The target is a CMP/dCMP-type deaminase domain-containing protein from the coral family Pocilloporidae, and the sequence used may be just one domain of it. The site combines a leucine-rich helical stretch near its N-terminus with a patch of aromatic and acidic residues near its C-terminus. Every structure and binding effect described here is computed, and nothing has been measured.

Target sequence: MTSDAIHAVKAGKKNNTEDPVSMKLVLKELQLALTFLSNDFLKDLLWPTGVYGENWPKRTYLIASIKANDGKDIFNERFKNKHRQHAEKVMLRDPQFLDVVKKNRDIEITLTSNYSPCSDCADNLKKFYEKYTDNINNFTIQFSFIYHIEKYKNKTALQNLSKAGITLRAMNVESWREVGLDLAFYLNATEREKVKKRDRITARNLKNVLSEPNQDG

The starting design is an 88-residue minibinder: MSEEYALTPEELEKIRKGEASKPEAVRLVNRRGIRAAQQSEEARELYKKMVEKAMKSPKNVDLMLEYMVEYPNFEEAVEKFLEEVEKQ

Here is the predicted structure of the unmutated complex.
């Protein structure tokens, strides 16, 4: 290992003044690392193992991402449950989230969560989408688990979201890459296969839920 | 070889030559730390401490990059980083 290479890295990463854009991106990468290192995040979003439903996470984590019409990221924040409010409601009441939605057109909203929304949160998300349909070109909700899939009301809520024009999907390799986790980049082969297996099971279950007869009819 | 760094030889050389942007270098170094964290709880706690210190200042980011590129032994890299940060 040469000291010239070490000095080059050190010197090449800094000039006389700090570059705010570069430093913003560095902090984003460091925050992603803290997210991956959190037992709650790894346990709740990325890493549940076992038979589907046996390792239900206790907390909801939600990542909300908004892209402008030109594909630029204009909002990216994490939400979690907060004093009797599910993460989805915390997001829908967040002034910065609402400001971005209200001030833009043709935006793409992607919600990434460890759980699909419960029936109450799904209803709030549906109402939100219907209110701002002029602003939103595409609204996607993707998740690692279907929340209490055994309960009829949660299955019906997912069907109603889909009928309203909201895209529902299980996480996949591209979904993980979009939230900053390239599975091949970060995980060893064993861990990667556990995540892929979980995601395939959720995808199959979601397909089945959306294919069931809708109670509204 | 580059297995101890959890980077390809090309990626490691890119960082050593200063050809990676700082955000790219941090992203690649994070792969090393996240891979180590998946193998032991001790490594996870060590890397978490390193990241927390790195977030406190741009100087600490530079030190993180230096030590994570310099030292093939993960625990030594983190421990020497923490020692250096404490001298600040």
């Amino acid at each position: 290992m040469t000291s010239d290479a070490i000095h080059a890295v050190k010197a090449g990463k800094k000039n006389n003044t700090e570059d705010p854009v570069s430093m913003k991106l560095v902090l984003k990468e460091l925050q992603l690392a803290l997210t991956f290192l959190s037992n709650d995040f790894l346990k709740d979003l990325l890493w549940p193992t076992g038979v589907y439903g046996e390792n239900w996470p206790k907390r909801t984590y939600l990542i909300a991402s908004i892209k402008a019409n030109d594909g630029k990221d204009i909002f990216n924040e994490r939400f979690k449950n907060k004093h009797r409010q599910h993460a989805e409601k915390v997001m829908l009441r967040d002034p910065q989230f609402l400001d971005v939605v209200k001030k833009n057109r043709d935006i793409e909203i992607t919600l990434t969560s460890n759980y699909s929304p419960c029936s109450d949160c799904a209803d709030n998300l549906k109402k939100f989408y219907e209110k701002y349909t002029d602003n939103i070109n595409n609204f996607t909700i993707q998740f690692s688990f279907i929340y209490h899939i055994e309960k009829y009301k949660n299955k019906t809520a997912l069907q109603n979201l889909s009928k309203a024009g909201i895209t529902l999907r299980a996480m996949n390799v591209e979904s993980w890459r979009e939230v900053g986790l390239d599975l091949a980049f970060y995980l060893n082969a064993t861990e990667r296969e556990k995540v892929k297996k979980r995601d395939r099971i959720t995808a199959r279950n979601l397909k089945n839920v959306l294919s069931e007869p809708n109670q509204d009819g | 070889m580059s297995e101890e760094y959890a980077l390809t030889p090309e990626e490691l050389e890119k960082i050593r030559k200063g050809e990676a942007s700082k955000p790219e270098a941090v992203r690649l170094v994070n792969r090393r730390g996240i891979r180590a964290a998946q193998q032991s709880e001790e490594a996870r706690e060590l890397y978490k401490k390193m990241v927390e210190k790195a977030m406190k200042s741009p100087k600490n980011v530079d030190l993180m990059l230096e030590y994570m590129v310099e030292y093939p032994n993960f625990e030594e890299a983190v421990e020497k980083f923490l020692e250096e940060v404490e001298k600040q």

Binder helix 2 runs along the target's Val26, Glu29 and Ala33 and reaches Phe185 and Tyr186. Helix 3 covers the target's Leu30, Leu34 and Leu37, while helix 4 meets Met23, Val26 and Leu30. All edits are to the binder, and each variant is compared with the best so far, the working design.

The variant p.Pro23Met/p.Val61Phe/p.Asp62Tyr/p.Val69Tyr is predicted to bind worse. Binder Pro23 and Val61 originally both touch target Val26, while positions 62 and 69 have no stable partners. Four larger side chains may crowd this end of the interface, but the variant cannot be placed reliably enough to tell.

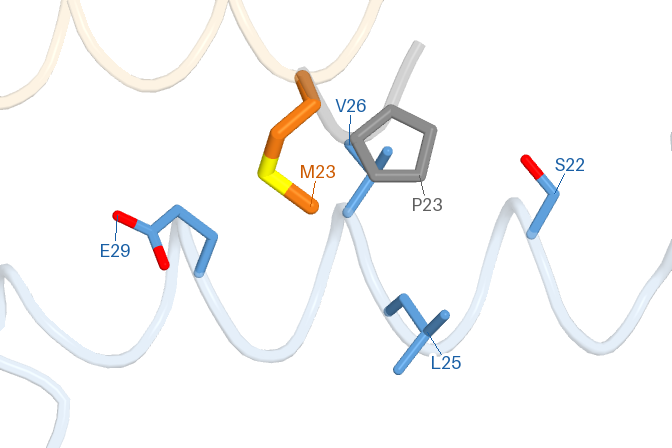
The p.Pro23Met edit near target Ser22, Leu25 and Val26, with the old side chain gray, the new one orange and target residues blue. Only one of the repeated predictions is pictured each time, with dashes for its possible hydrogen bonds; the discussion ignores those that don't recur across predictions.

With p.Gln38Met, predicted affinity increases. This helix 2 position trades a hydrogen bond to target Glu191 for packing against Leu187. Binder Arg35 now forms a salt bridge with Glu191, giving up its bond to the Phe185 backbone. Methionine probably suits the nonpolar neighbor while leaving the carboxylate to arginine. This becomes the working design.

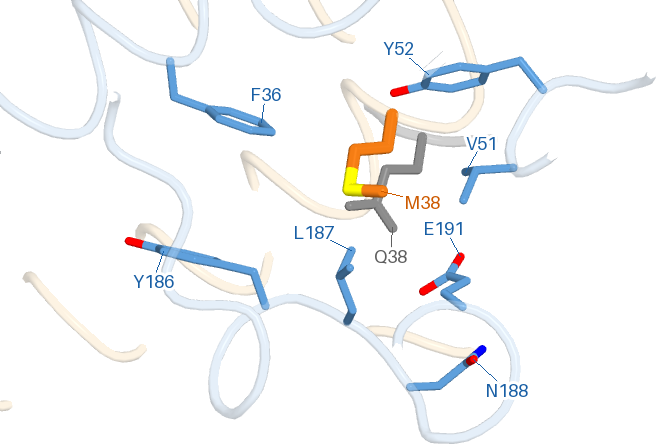
The p.Gln38Met edit with target Tyr186, Leu187 and Glu191.

The combination p.Lys22Leu/p.Pro23Ser/p.Lys48Phe/p.Met55Tyr is predicted to be beneficial. On helix 2, Leu22 keeps the contact with target Val26 and adds Asn16 and Thr17, though Ser23 retains only target Leu25. On helix 3, Phe48 takes over lysine's contacts with target Leu34 and Leu37, and Tyr55 adds target Leu27 and a hydrogen bond to Gln31. Binder Val61 and Asp62 also engage target Thr17. Replacing two lysines with hydrophobic residues plausibly suits this greasy surface, but no edit is isolated. All four are carried forward.

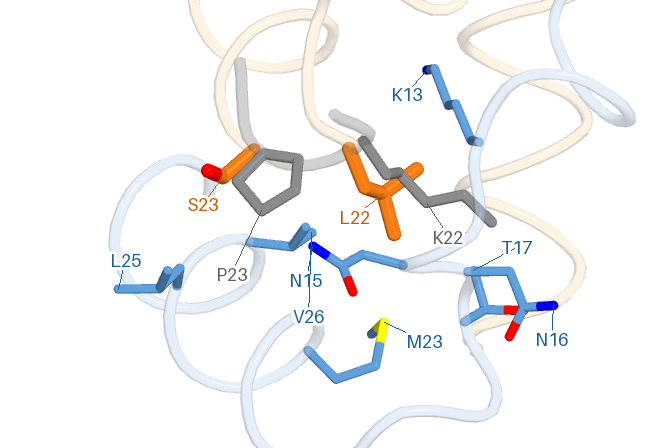
The p.Lys22Leu and p.Pro23Ser edits with target Asn16, Thr17, Leu25 and Val26.

For p.Glu4Arg/p.Arg27Gln/p.Val51Gly/p.Glu70Arg, predicted affinity decreases sharply, and no dependable binding mode emerges. Binder Arg27 had lain against target Glu29 and Phe185 and paired with Asp182, a salt bridge glutamine cannot make. Binder Val51 had covered target Leu30, Ala33 and Leu34, and glycine both removes that cover and tends to weaken helices. Either loss could matter.

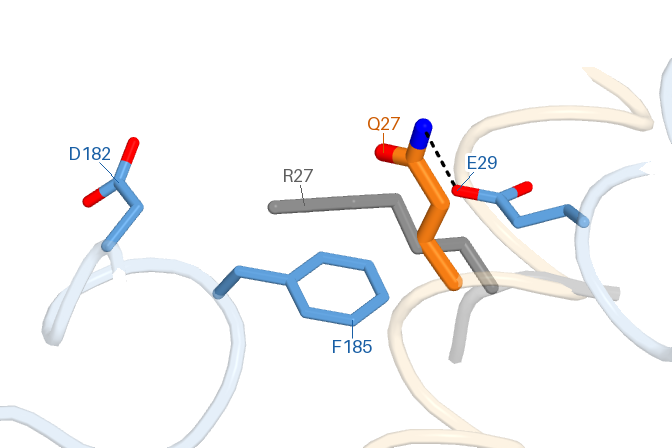
The p.Arg27Gln edit with target Glu29, Asp182 and Phe185.

The reversion p.Met38Gln is predicted to bind worse. Glutamine leaves target Leu187 for Trp47, and binder Tyr55 loses its hydrogen bond to target Gln31. This supports a preference for a nonpolar side chain beside Leu187, so methionine stays.

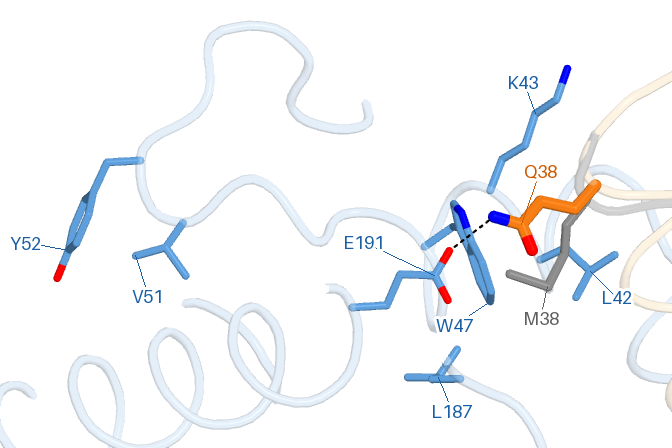
The p.Met38Gln edit with target Trp47, Leu187 and Glu191.

Next, p.Arg35Lys/p.Met38Leu/p.Phe48Trp/p.Glu52Asp is predicted to be deleterious. Binder Arg35 had bonded to the target's Tyr186 backbone as well as Glu191, whereas lysine merely rests against Tyr186. Binder Leu38 only grazes target Leu187, and positions 48 and 52 keep their partners. These conservative swaps may cost arginine's branched hydrogen bonding and methionine's reach.

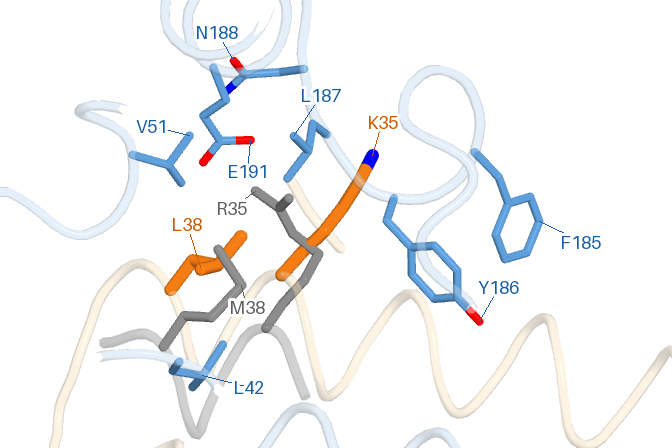
The p.Met38Leu and p.Arg35Lys edits with target Tyr186, Leu187 and Glu191.

The single edit p.Val26Ile is predicted to be neutral. Either residue at this helix 2 position contacts the target's Val26 and Leu30, so the extra carbon finds no new partner. A salt bridge appears between binder Glu41 and target Lys43 without evident benefit, and valine is retained.

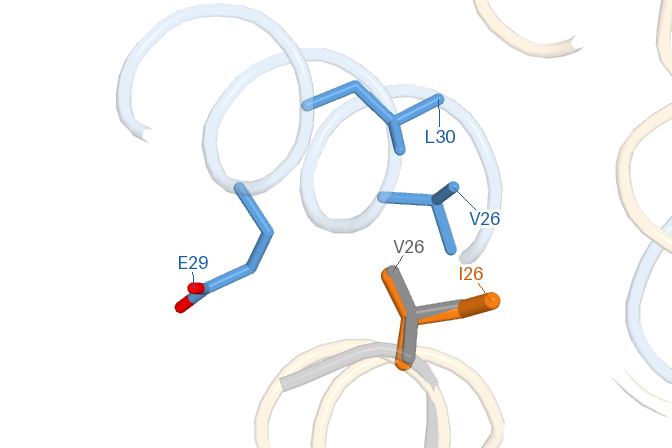
The p.Val26Ile edit with target Val26, Glu29 and Leu30.

The variant p.Ile15Leu/p.Ala20Gln/p.Phe48Leu/p.Tyr55His is predicted to bind much worse. Binder Leu48 loses target Leu34, and His55 loses target Leu27 and the Gln31 hydrogen bond. Positions 15 and 20 are marginal before and after. Binder helix 4 also releases target Thr17, picking up Val9 and Lys13 instead. Thinner coverage of the target's leucines is one plausible cause.

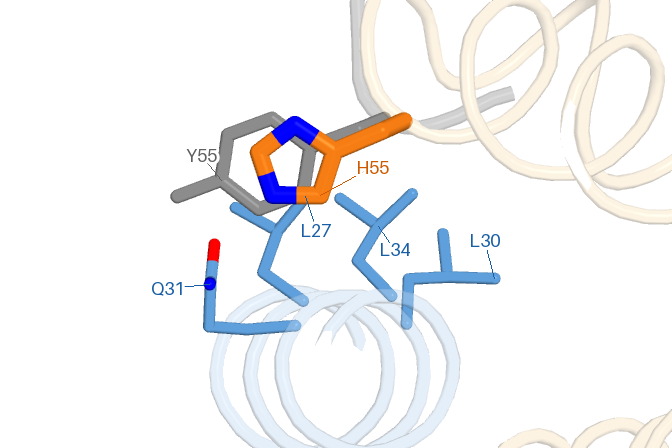
The p.Tyr55His edit with target Leu27, Leu30, Gln31 and Leu34.

Predicted affinity decreases with p.Ser23Pro/p.Met38Gln/p.Phe48Lys/p.Tyr55Met, which restores four starting residues. Binder Pro23 regains its wider contacts, but Gln38 and Lys48 only brush the target. Binder Met55 touches target Gln31 without hydrogen bonding, and the salt bridge from binder Arg35 to target Glu191 disappears. Since p.Met38Gln is unfavorable alone, this says little about the other three.

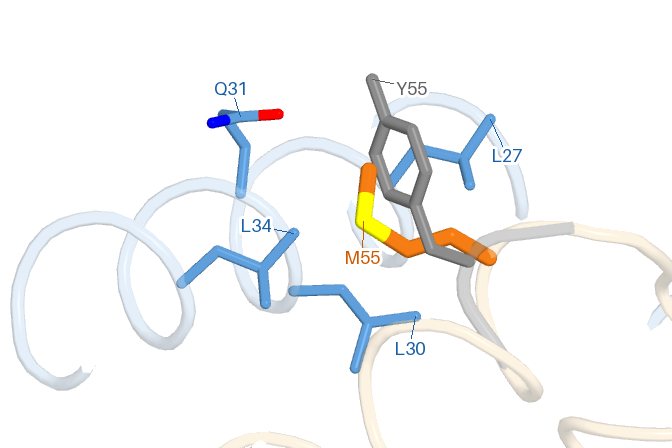
The p.Tyr55Met edit with target Leu27, Leu30, Gln31 and Leu34.

The set p.Ile34Phe/p.Gln39Lys/p.Glu42Lys/p.Lys53Glu is predicted to bind better. On helix 2, Ile34 had touched target Ala33, Phe36 and Tyr186. Phenylalanine gives up Ala33 but adds Leu42 and Leu181, apparently filling a hydrophobic pocket between the two parts of the site. Binder Lys39 just reaches target Glu191, and positions 42 and 53 make no lasting contact. The ring is the likeliest contributor, though charge effects cannot be excluded. All four edits enter the working design.

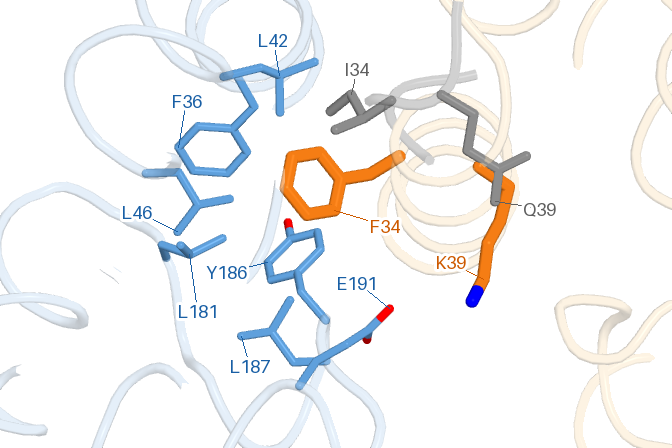
The p.Ile34Phe and p.Gln39Lys edits with target Phe36, Leu42, Leu181, Tyr186 and Glu191.

With p.Ala20Met/p.Phe34Leu/p.Val69Thr/p.Glu70His, predicted affinity decreases steeply, and the binder has no trustworthy placement. Binder Leu34 may underfill the pocket that phenylalanine occupied. However, the edits also alter helix 4 where it meets target Ala5 and Val9, so the cause remains uncertain.

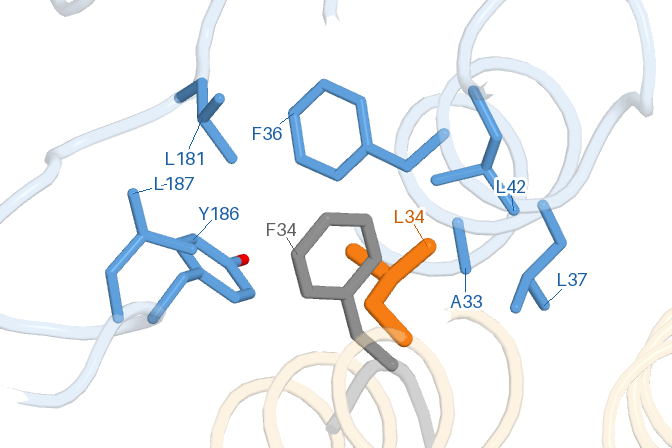
The p.Phe34Leu edit overlaid on the earlier design's pose, with target Phe36, Leu42, Leu181 and Tyr186.

In the current background, p.Met38Gln is predicted to be deleterious. Binder Met38 now lies against target Val51, Leu187 and Glu191, and glutamine exchanges all three for Trp47. The preference for methionine thus holds with Phe34 a helical turn away.

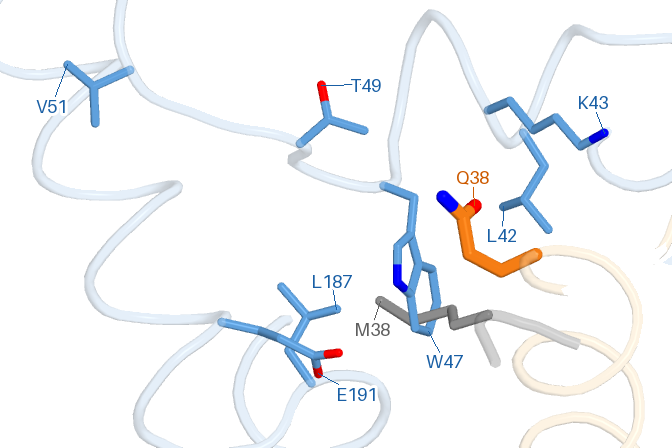
The p.Met38Gln edit with target Trp47, Val51, Leu187 and Glu191.

The variant p.Arg35Ser/p.Pro58Ser/p.Asp62Val/p.Glu70Asp is predicted to be strongly deleterious. Binder Ser35 is too short to keep arginine's bonds to target Tyr186 and Glu191. On helix 4, Ser58 and Val62 both lose target Thr17, and Asp70 loses target Ala5. The binder shifts, perhaps because it is loosened at both ends, and its Asn30 leaves target Ala33.

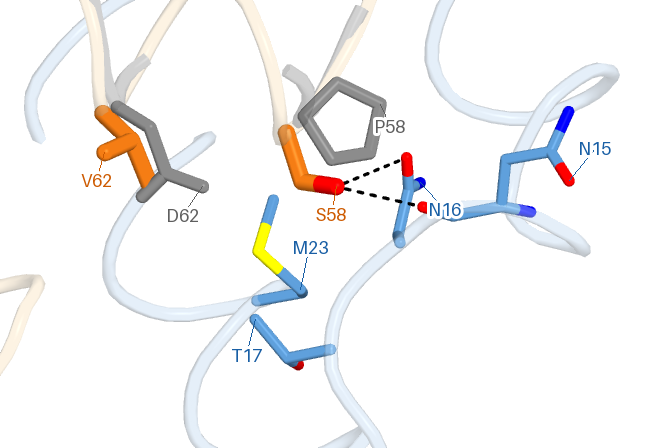
The p.Pro58Ser and p.Asp62Val edits near target Thr17 and Met23, with the old binder overlaid on the new pose.

For p.Gly18Tyr/p.Arg27Lys/p.Glu70Ile/p.Lys80Arg, predicted affinity decreases greatly. Binder Tyr18, in a loop, makes new contacts with target Val9, Gly12, Lys13 and Asn16. Binder Lys27 keeps arginine's partners, Ile70 loses target Ala5, and position 80 remains uninvolved. The binder moves, and its Arg44 loses a hydrogen bond to the target's Leu37 backbone and ends up near the like-charged Lys43. The new peripheral contacts may come at the expense of the central fit.

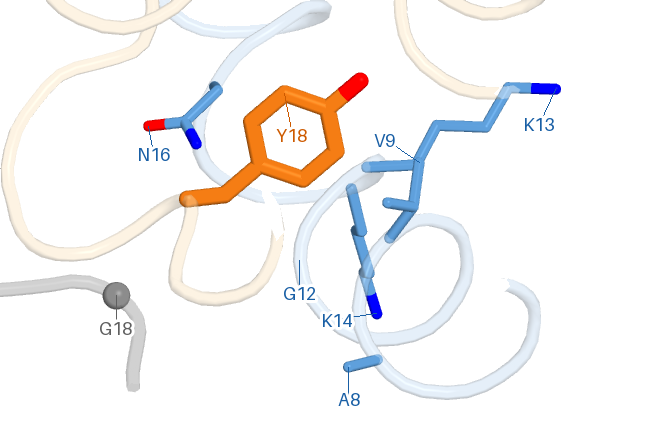
The p.Gly18Tyr edit with target Val9, Gly12, Lys13 and Asn16.

On its own, p.Phe34Tyr is predicted to bind worse. Tyrosine hydrogen bonds to the target's Ala33 backbone and touches Leu37, but loses Leu42 and Leu181. Binder Asn30 also loses target Ala33 and its bond to the Glu29 backbone. The hydroxyl seems to steer the ring out of the nonpolar pocket, costing more than the new bond returns.

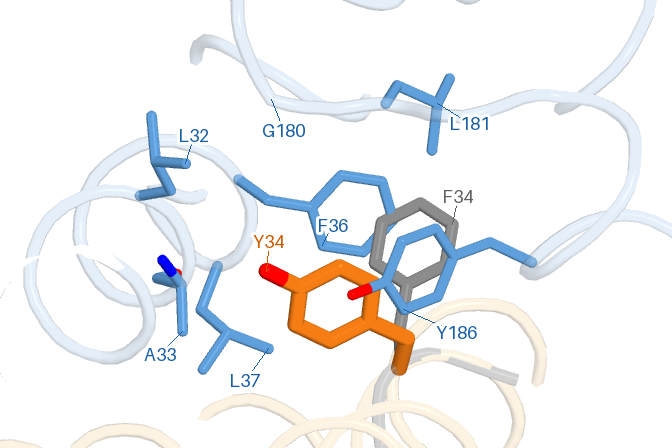
The p.Phe34Tyr edit with target Ala33, Phe36, Leu37, Leu181 and Tyr186.

The combination p.Leu28Ile/p.Phe34Tyr/p.Arg35Tyr/p.Met64Tyr is predicted to bind far worse. Binder Tyr34 again misses target Leu42 and Leu181, and Tyr35 swaps arginine's polar bonds for contact with target Tyr52. Binder Ile28 loses target Phe185, while Tyr64 hardly reaches target Leu30, which binder Ala54 also leaves. These losses probably compound the penalty of Tyr34.

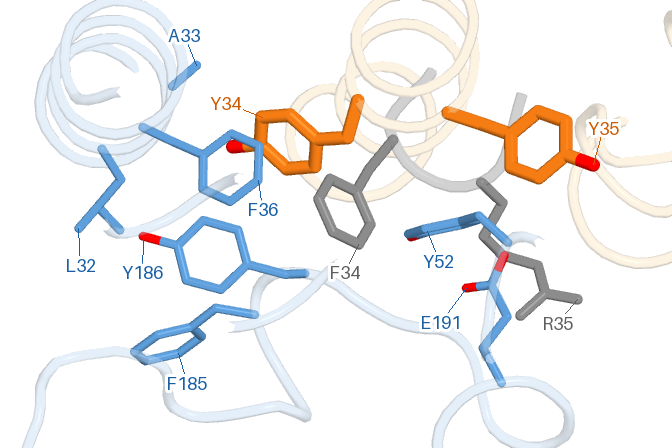
The p.Phe34Tyr and p.Arg35Tyr edits with target Phe36, Tyr52, Tyr186 and Glu191.

Predicted affinity decreases markedly with p.Lys17Arg/p.Ala20Leu/p.Arg31Tyr/p.Pro58Met. Binder Arg31 had lain across target Phe185 and Tyr186. Tyrosine leaves Phe185, reaching Leu187, Asn188 and the Ala184 backbone instead. Binder Met58 trades target Thr17 for Val26, and positions 17 and 20 stay clear of the target. The binder is displaced and its Leu28 also loses target Phe185, so uncovering that ring may contribute.

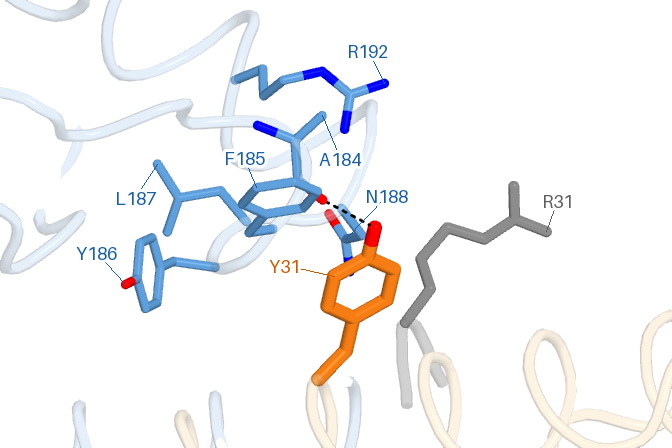
The p.Arg31Tyr edit with target Ala184, Phe185, Tyr186, Leu187 and Asn188.

The variant p.Ser23Ala/p.Arg31Ser/p.Arg35Lys/p.Asp62Glu is predicted to be highly deleterious. It replaces both binder arginines facing target Tyr186, along with the aspartate bonded to target Thr17. Weakening that grip is a reasonable explanation, but no credible complex is available to check it against.

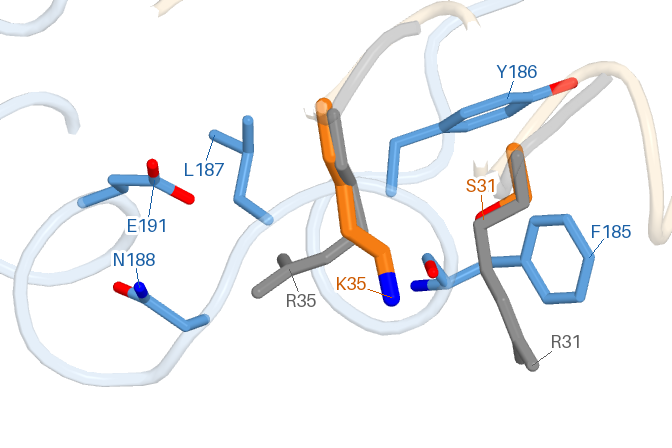
The p.Arg35Lys and p.Arg31Ser edits overlaid on the earlier design's pose, with target Phe185, Tyr186 and Glu191.

The best design overall carries p.Lys22Leu/p.Pro23Ser/p.Ile34Phe/p.Gln38Met/p.Gln39Lys/p.Glu42Lys/p.Lys48Phe/p.Lys53Glu/p.Met55Tyr. It is predicted to bind far better than the start, with a confidently modelled interface.

Its sequence is: MSEEYALTPEELEKIRKGEASLSEAVRLVNRRGFRAAMKSEKARELYFKMVEEAYKSPKNVDLMLEYMVEYPNFEEAVEKFLEEVEKQ

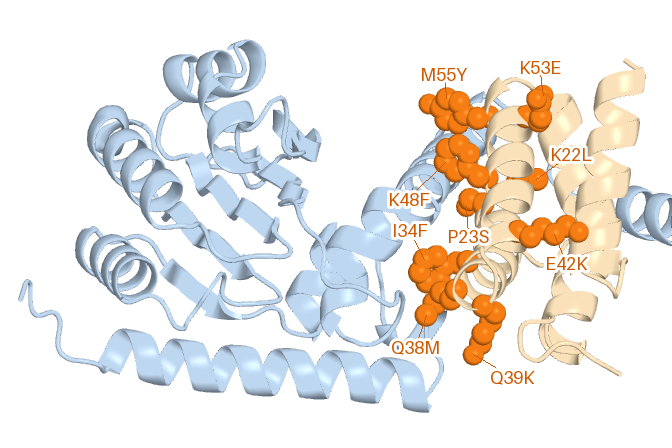
The final complex, with the target pale blue, the binder pale orange and side chains that differ from the start as orange spheres.

The predictions favor a binder that covers the target's hydrophobic helix and grips the neighboring Phe185 to Glu191 segment. Single edits give the firmest evidence, both on binder helix 2. Position 38 prefers methionine to glutamine beside target Leu187, and position 34 prefers phenylalanine to tyrosine among target Phe36, Leu42, Leu181 and Tyr186. Binder position 26 accepts valine or isoleucine.

Grouped edits suggest the rest. Binder Phe48, Val51 and Tyr55 supply nonpolar bulk over target Leu27, Leu30, Leu34 and Leu37. Binder Arg27, Leu28 and Arg31 surround target Phe185, and Arg35 supplies the charge and reach for Glu191 and the Tyr186 backbone. Binder Asn30 and Arg44 bond to the target's backbone, while Leu22, Pro58 and Asp62 hold its Thr17 loop.

The changes to avoid are polar groups at binder positions 34 and 38 and, more tentatively, smaller side chains on helix 3, replacement of the helix 2 arginines, and added bulk that moves the binder off its central contacts.